A histidine on a strand of the Activator of Hsp90 ATPase from Hyphomicrobiales lies where two helices of a 76-residue minibinder meet this target. Around it are tryptophans, an acidic loop and a helix bearing positive charges. All structures and binding outcomes here come from prediction, and none has been measured.

Target sequence: MNQLASVSKYAALRGGDTLVFNRDLPAEVDTVWSWLTEAKLRRQWLADGNMELAKGAGFELVWRNEQLSEPADQIGEPSDSEHSMQSAITEIDPGHLISFTWANTDGVTFTLEDKVGGTELKVVHKKLPDHNTLLSIAAGWHAHLDILVSRLRGETPVPFWDAWRQLKSDYEQRIAA

Starting binder: MTPEDERRLEELLERLERAEASGAPRAEVARAFREFQRAFEEVSARYDTSEFFDRALERSAKSDYLQYYLTFVRGR

Folding the sequences together gives this model.
């Protein structure tokens, strides 16, 4: 079976420093938009943190990766293992595009496009500063996006850290230094 | 940063490395990481820690919490 001839789950690398993911999601655009922008939904696959949806608005992203395979109603409790980052929205077109800052990079853009049977999500993360960071971030987005797909399908996600560790090894083989 | 701050951060990193190498439960590893993170952010608020960051990143190959924090969450 030629799995690489279908839509690849793996990042494309542009210009040696920019990661691009494309994922076909089994949900309507409005639903996917809410999973990107509403804290109660986003914490189930990526990070908690309330967003005011306006250009220039600051917000905090809070990752609780140990919780990402738990049932939805058990996600959100503070944890000794959480990580956090301050961010700000740099561009927004509701239902279509949101861009936000990501420290030491040129930021992240989510773009949504309607498709028959669902929504295409594109994730672009620009200007990653070095190879080790590029591998780690590629594995991170891949693992988080897999969890998003599982949530949208009503399936139990794989544990984040196990997936992330395997994906780092996969990307080391796919992206030469 | 001061030599005292550097020794403190180094000691906390060594504790984290030992916890991971010994196969400690994830909660124990997470606590060791949180102690390092707090100290590192405190020092970073007052001093340029870029050189220490580079050394920590190079050592992070077998520390999921450290590597994820340094690369995915915080960055340089």
């Amino acid at each position: 079976m030629n799995q690489l001839a279908s839509v690849s789950k793996y990042a494309a690398l542009r210009g040696g420093d920019t990661l691009v993911f494309n994922r076909d999601l089994p949900a309507e655009v409005d639903t996917v938009w809410s999973w990107l922008t509403e804290a109660k939904l986003r914490r189930q696959w990526l990070a908690d943190g309330n967003m005011e949806l306006a250009k220039g608005a600051g917000f905090e992203l809070v990752w609780r990766n140990e919780q990402l395979s738990e049932p939805a109603d058990q996600i959100g409790e503070p944890s000794d293992s959480e990580h956090s980052m301050q961010s700000a929205i740099t561009e927004i077109d509701p239902g279509h595009l949101i861009s936000f800052t990501w420290a030491n990079t040129d930021g992240v853009t989510f773009t949504l496009e309607d498709k028959v049977g669902g929504t295409e999500l594109k994730v672009v993360h620009k200007k990653l500063p070095d190879h080790n960071t590029l591998l780690s971030i590629a594995a991170g987005w891949h693992a988080h996006l897999d969890i998003l797909v599982s949530r949208l399908r009503g399936e139990t996600p794989v544990p984040f850290w196990d997936a992330w560790r395997q994906l780092k090894s996969d990307y080391e083989q796919r992206i030469a230094a | 940063m001061t030599p005292e701050d550097e020794r403190r951060l180094e000691e906390l990193l060594e504790r984290l490395e030992r916890a991971e190498a010994s196969g400690a439960p994830r909660a124990e590893v997470a606590r060791a990481f949180r102690e390092f993170q707090r100290a590192f952010e405190e020092v970073s608020a007052r001093y340029d820690t870029s050189e220490f960051f580079d050394r920590a990143l190079e050592r992070s190959a077998k520390s999921d919490y450290l590597q994820y924090y340094l690369t995915f969450v915080r960055g340089r």

That histidine is the target's His83. Binder helix 2 reaches it with Phe33, and binder helix 4 with Tyr68, Tyr69 and Val73. Each design makes its swaps in the template, meaning the best binder so far.

The first design combines Tyr68Glu and Phe72Asp in helix 4, and predicted binding is far weaker. In the template, Tyr68 hydrogen-bonds to target Trp63 and His144 and rests against Phe160, Trp161 and Trp164, while binder Phe72 nestles among target Trp63, Trp102, Ile137 and Trp141. The variant cannot be placed reliably on the target. Burying carboxylates among these largely nonpolar groups is probably costly, though the two swaps cannot be judged separately.

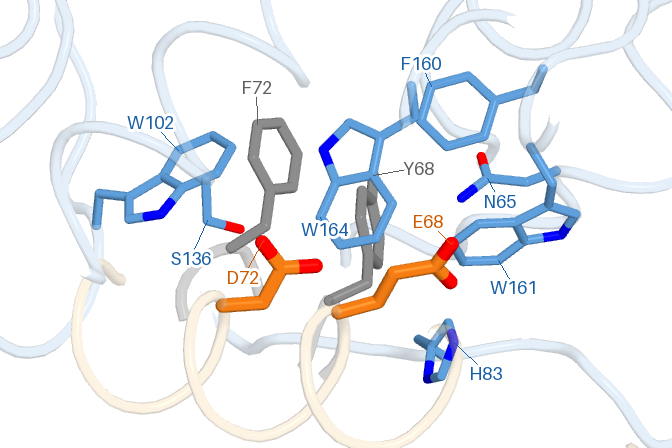
Tyr68Glu and Phe72Asp laid onto the template's pose, with old side chains gray, new ones orange and target residues, including His83, Trp102 and Trp161, blue. The close-ups each come from a single predicted structure, whose polar contacts are dashed; only those that persist from model to model count as bonds in the text.

With Gln67Glu, also in helix 4, predicted affinity rises. The glutamine lies against target Trp164 and hydrogen-bonds to Lys168. Glutamate keeps the tryptophan contact and forms salt bridges with target Arg165 and Lys168, so the gain likely comes from bringing a complementary charge on a side chain of similar shape. This design becomes the template.

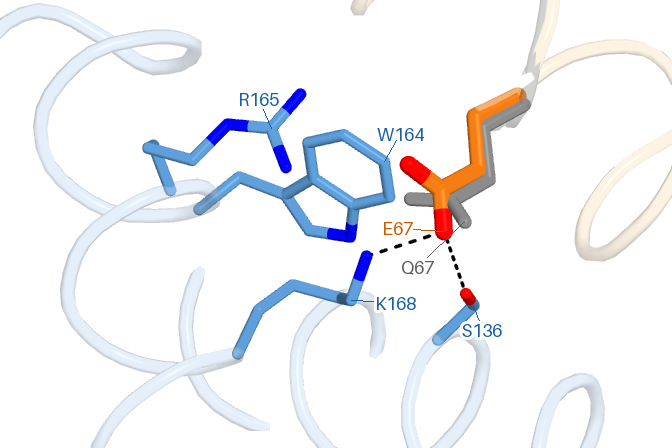
Gln67Glu beside target Trp164, Arg165 and Lys168.

Phe53Tyr in helix 3 leaves predicted binding essentially unchanged. Neither ring makes lasting contact with the target, so the added hydroxyl has no evident partner there. The template keeps Phe53.

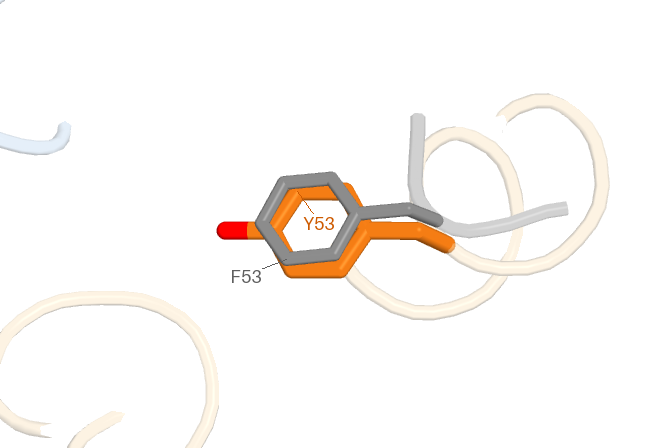
Phe53Tyr, with no target residue near enough to draw.

Pairing Glu58Ala in helix 3 with Ser63Asn in the following loop is favored by the calculation. Position 58 has no stable target contact before or after, and Asn63 only grazes target Arg165. Elsewhere, binder Arg34 regains the salt bridge to target Asp80 seen in the starting complex. These contacts do not clearly explain the gain or assign it to either swap. Both are carried forward.

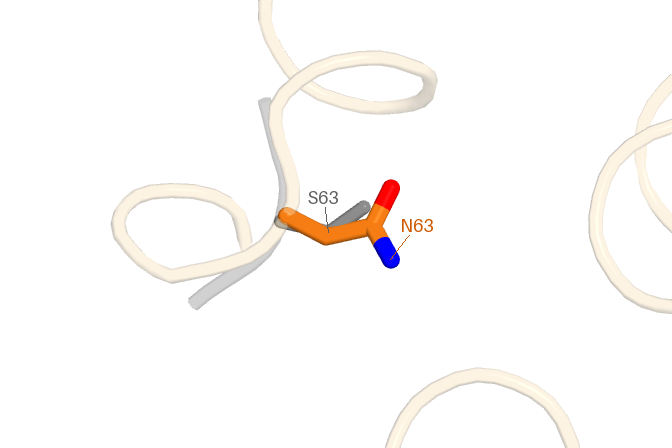
Ser63Asn, with no target residue within drawing distance.

Next come Glu67Ala and Arg76Glu, and the modelled interface deteriorates sharply. Alanine still touches target Trp164 but gives up the salt bridges to Arg165 and Lys168. At the binder's C terminus, the backbone hydrogen bond from Arg76 to target Asn104 is lost, although binder Arg74 picks one up, and Glu76 merely brushes target Asn104 and Asp130. Lost charge pairing and an acid placed near another acid could both contribute. Neither swap is kept.

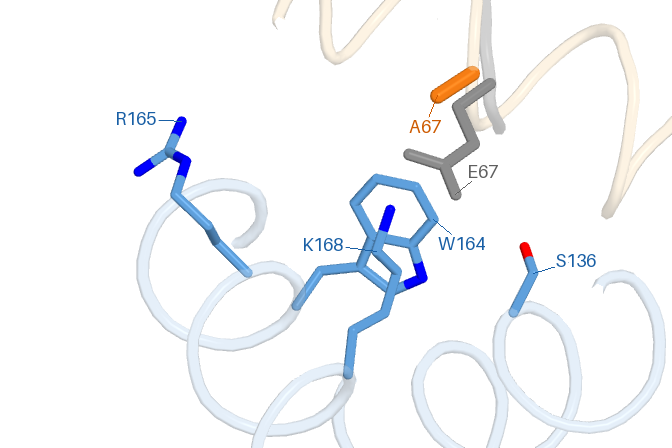
Glu67Ala with target Trp164, Arg165 and Lys168.

Predicted affinity falls steeply when Gln37Glu in helix 2 accompanies Tyr69Asp in helix 4. In the template, Gln37 skims target Glu82 and His83, and binder Tyr69 leans on that histidine. The variant has no dependable bound arrangement. It removes a ring from target His83 and adds negative charge near the acidic loop, either of which might be responsible. The template stands.

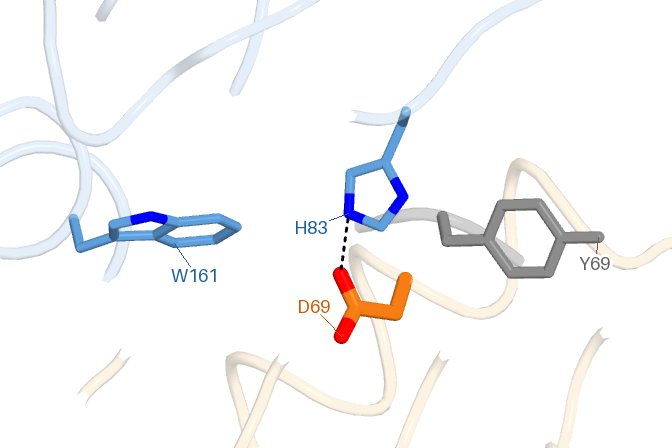
Tyr69Asp near target His83 and Trp161.

Arg34Glu with Val73Arg is strongly disfavored by the calculation. From helix 2, Arg34 forms salt bridges with target Asp80 and Glu82 and hydrogen-bonds to the backbone of Ser79, while binder Val73 sits against target Trp63 and His83. No trustworthy pose emerges after the swaps. Plausibly the loop repels the glutamate, and a long, charged arginine fits poorly in the valine's place. Both swaps are dropped.

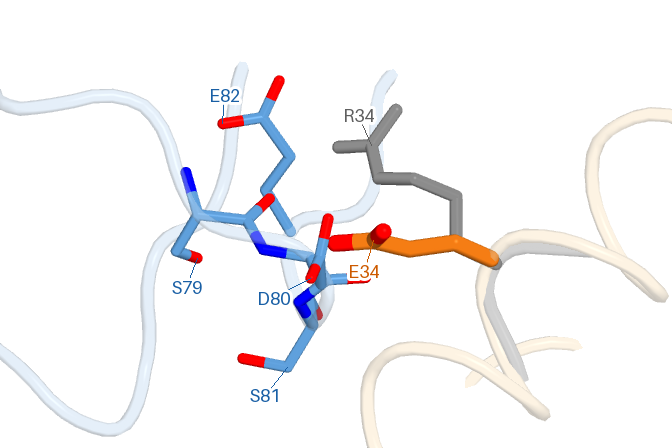
Arg34Glu laid onto the template's pose, beside target Ser79, Asp80, Ser81 and Glu82.

A design carrying Tyr68Leu and Arg76Ser has much lower predicted affinity. Leucine still reaches target Phe160, Trp161 and Trp164, but it cannot make the tyrosine's hydrogen bonds to Trp63 and His144, and it loses Asn65 and His83. Binder Ser76 hardly meets target Asn104, whose backbone hydrogen bond with the binder passes to Arg74. The disturbance spreads: binder Phe33 leaves target His83, and binder Phe72 loses its backbone hydrogen bond to target Trp102. This suggests that hydrophobicity alone is insufficient at position 68, though the second swap may share the blame. The template is unchanged.

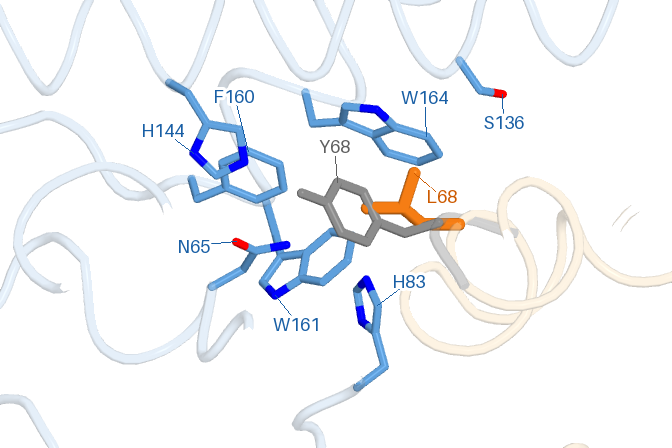
Tyr68Leu among target His83, His144, Phe160, Trp161 and Trp164.

Gln37Arg is tried alone, and the modelled interface improves. Where glutamine makes only glancing contact, arginine hydrogen-bonds to the backbone of target Glu82 and lies against His83. Its greater reach probably allows this, and its positive charge should suit the acidic loop, although it forms no salt bridge. Arg37 joins the template.

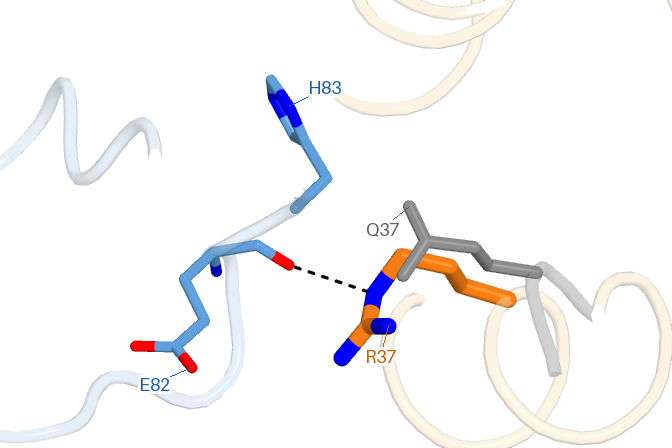
Gln37Arg next to target Glu82 and His83.

After Leu57Ile in helix 3, predicted affinity holds about level. Both isomers just brush target Asn132, so moving the side chain's branch point appears to matter little at this edge of the site. Leu57 stays.

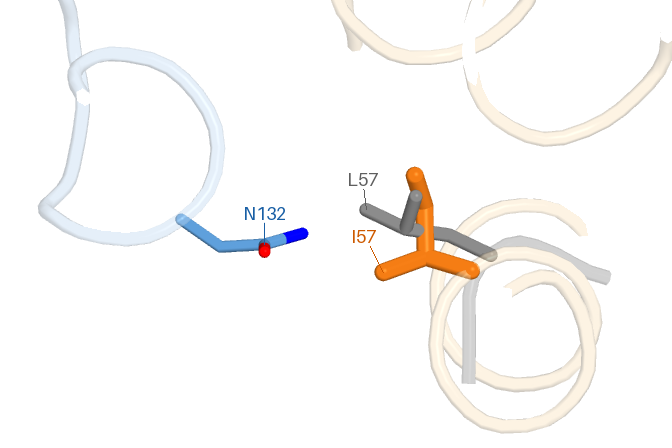
Leu57Ile near target Asn132.

Phe53Tyr returns on the current template, and again the calculation shows no real preference. The position still has no persistent target contact. Binder Asp64 loses its contact with target Trp164 at no apparent cost, and the swap is not adopted.

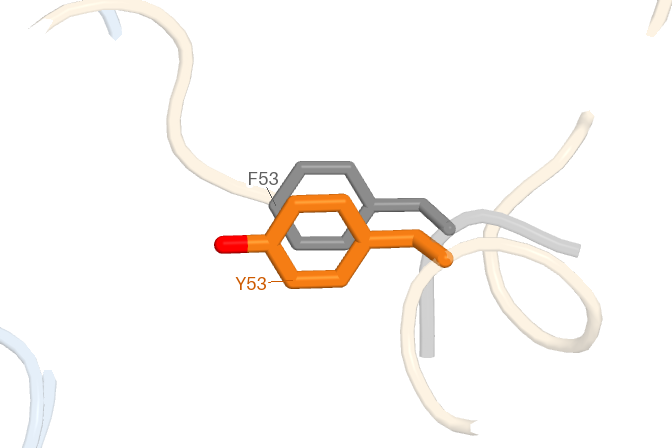
Phe53Tyr in the current template, with no target residue close enough to show.

With Tyr69Ala, predicted binding is much weaker. The tyrosine's ring rests on target His83, and trimming it to a methyl group leaves the binder without a convincing placement. This single swap shows that removing Tyr69 is damaging even when no acid is introduced. The ring may both cover the histidine and support neighboring binder side chains, and it is retained.

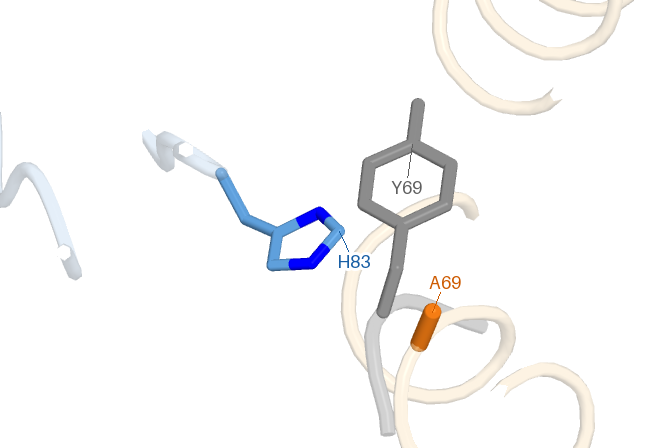
Tyr69Ala with target His83 and Trp161.

Arg26Thr in helix 2 lowers predicted affinity. Arg26 forms a salt bridge with target Glu66 in the starting complex, but in this template it only grazes that residue, as does threonine. The direct contacts therefore do not explain the drop, though longer-range attraction to the glutamate may be lost. The arginine remains.

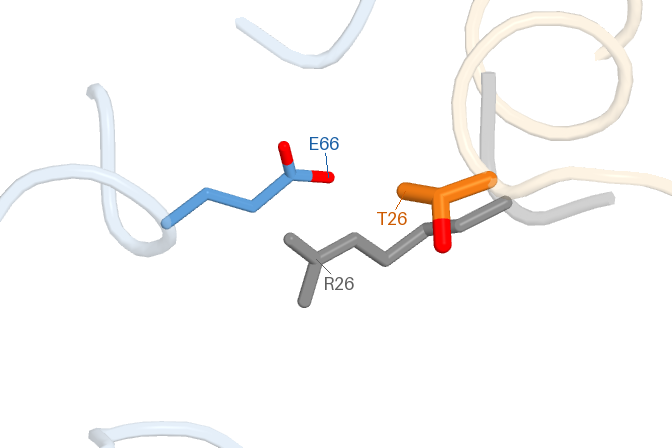
Arg26Thr beside target Glu66.

The swap Phe72Tyr is heavily disfavored by the calculation. The new ring keeps target Trp63, Trp102, Ile137 and Gly140 but loses Trp141 and His144. Binder Tyr68 also loses its hydrogen bond and packing with target Trp63, and binder Thr71 parts from target Ser136. The pocket seems to lack room or a partner for the hydroxyl, so that one extra oxygen unsettles neighboring contacts along helix 4. Phe72 is kept.

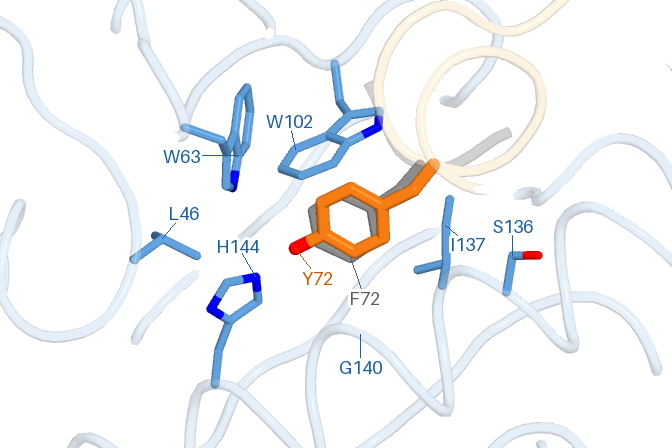
Phe72Tyr among target Leu46, Trp63, Trp102, Ile137, Gly140 and His144.

For Phe33Leu in helix 2, predicted affinity is far lower. Phenylalanine spans target Ser81 and His83, whereas leucine reaches only the histidine. Binder Arg37 also slips off target His83, binder Tyr65 stops packing against target Glu66, and binder Tyr68 trades its hydrogen bond to target Trp63 for one to Asn65. The broad, flat ring probably helps seat both helices around the histidine. The swap is discarded.

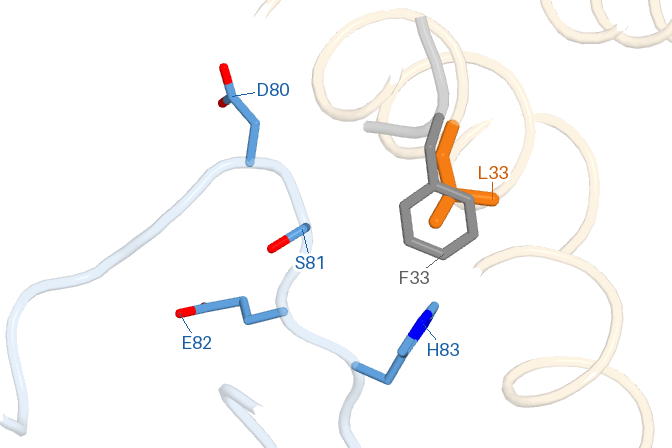
Phe33Leu facing target Asp80, Ser81, Glu82 and His83.

The best design overall carries Gln37Arg, Glu58Ala, Ser63Asn and Gln67Glu. Its predicted binding is far stronger than the starting binder's, and its interface is modelled with confidence.

Final binder: MTPEDERRLEELLERLERAEASGAPRAEVARAFREFRRAFEEVSARYDTSEFFDRALARSAKNDYLEYYLTFVRGR

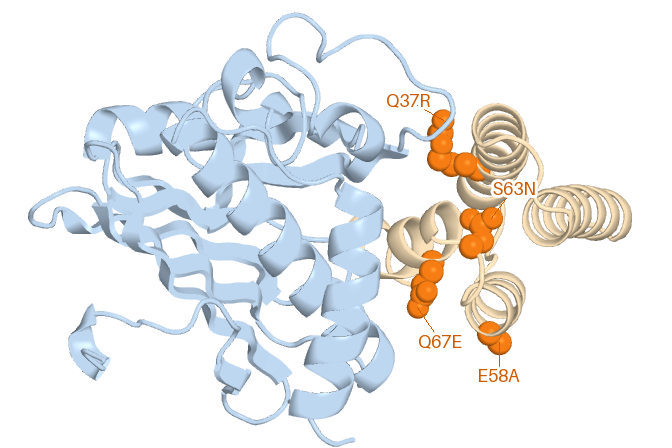
The whole final complex, with the target pale blue, the binder pale orange and side chains that differ from the start as orange spheres.

The predictions favor a binder with an aromatic center. Position 72 suits phenylalanine, without a hydroxyl, in the pocket lined by target Trp63, Trp102 and Trp141. Binder Phe33 and Tyr69 supply rings against target His83, and the smaller side chains tried there fare much worse. Binder Tyr68 appears to need both its ring and its hydroxyl, and position 73 a compact nonpolar group, though both are tested only in paired swaps.

Around that center, the predictions favor complementary charge: glutamate at binder position 67, alongside Asp64, facing target Arg165 and Lys168, and arginines at binder positions 26, 34 and 37 toward target Glu66, Asp80 and Glu82. They disfavor designs that put charge into the aromatic center or acids beside the acidic loop, and they are largely indifferent to conservative swaps at binder positions 53 and 57.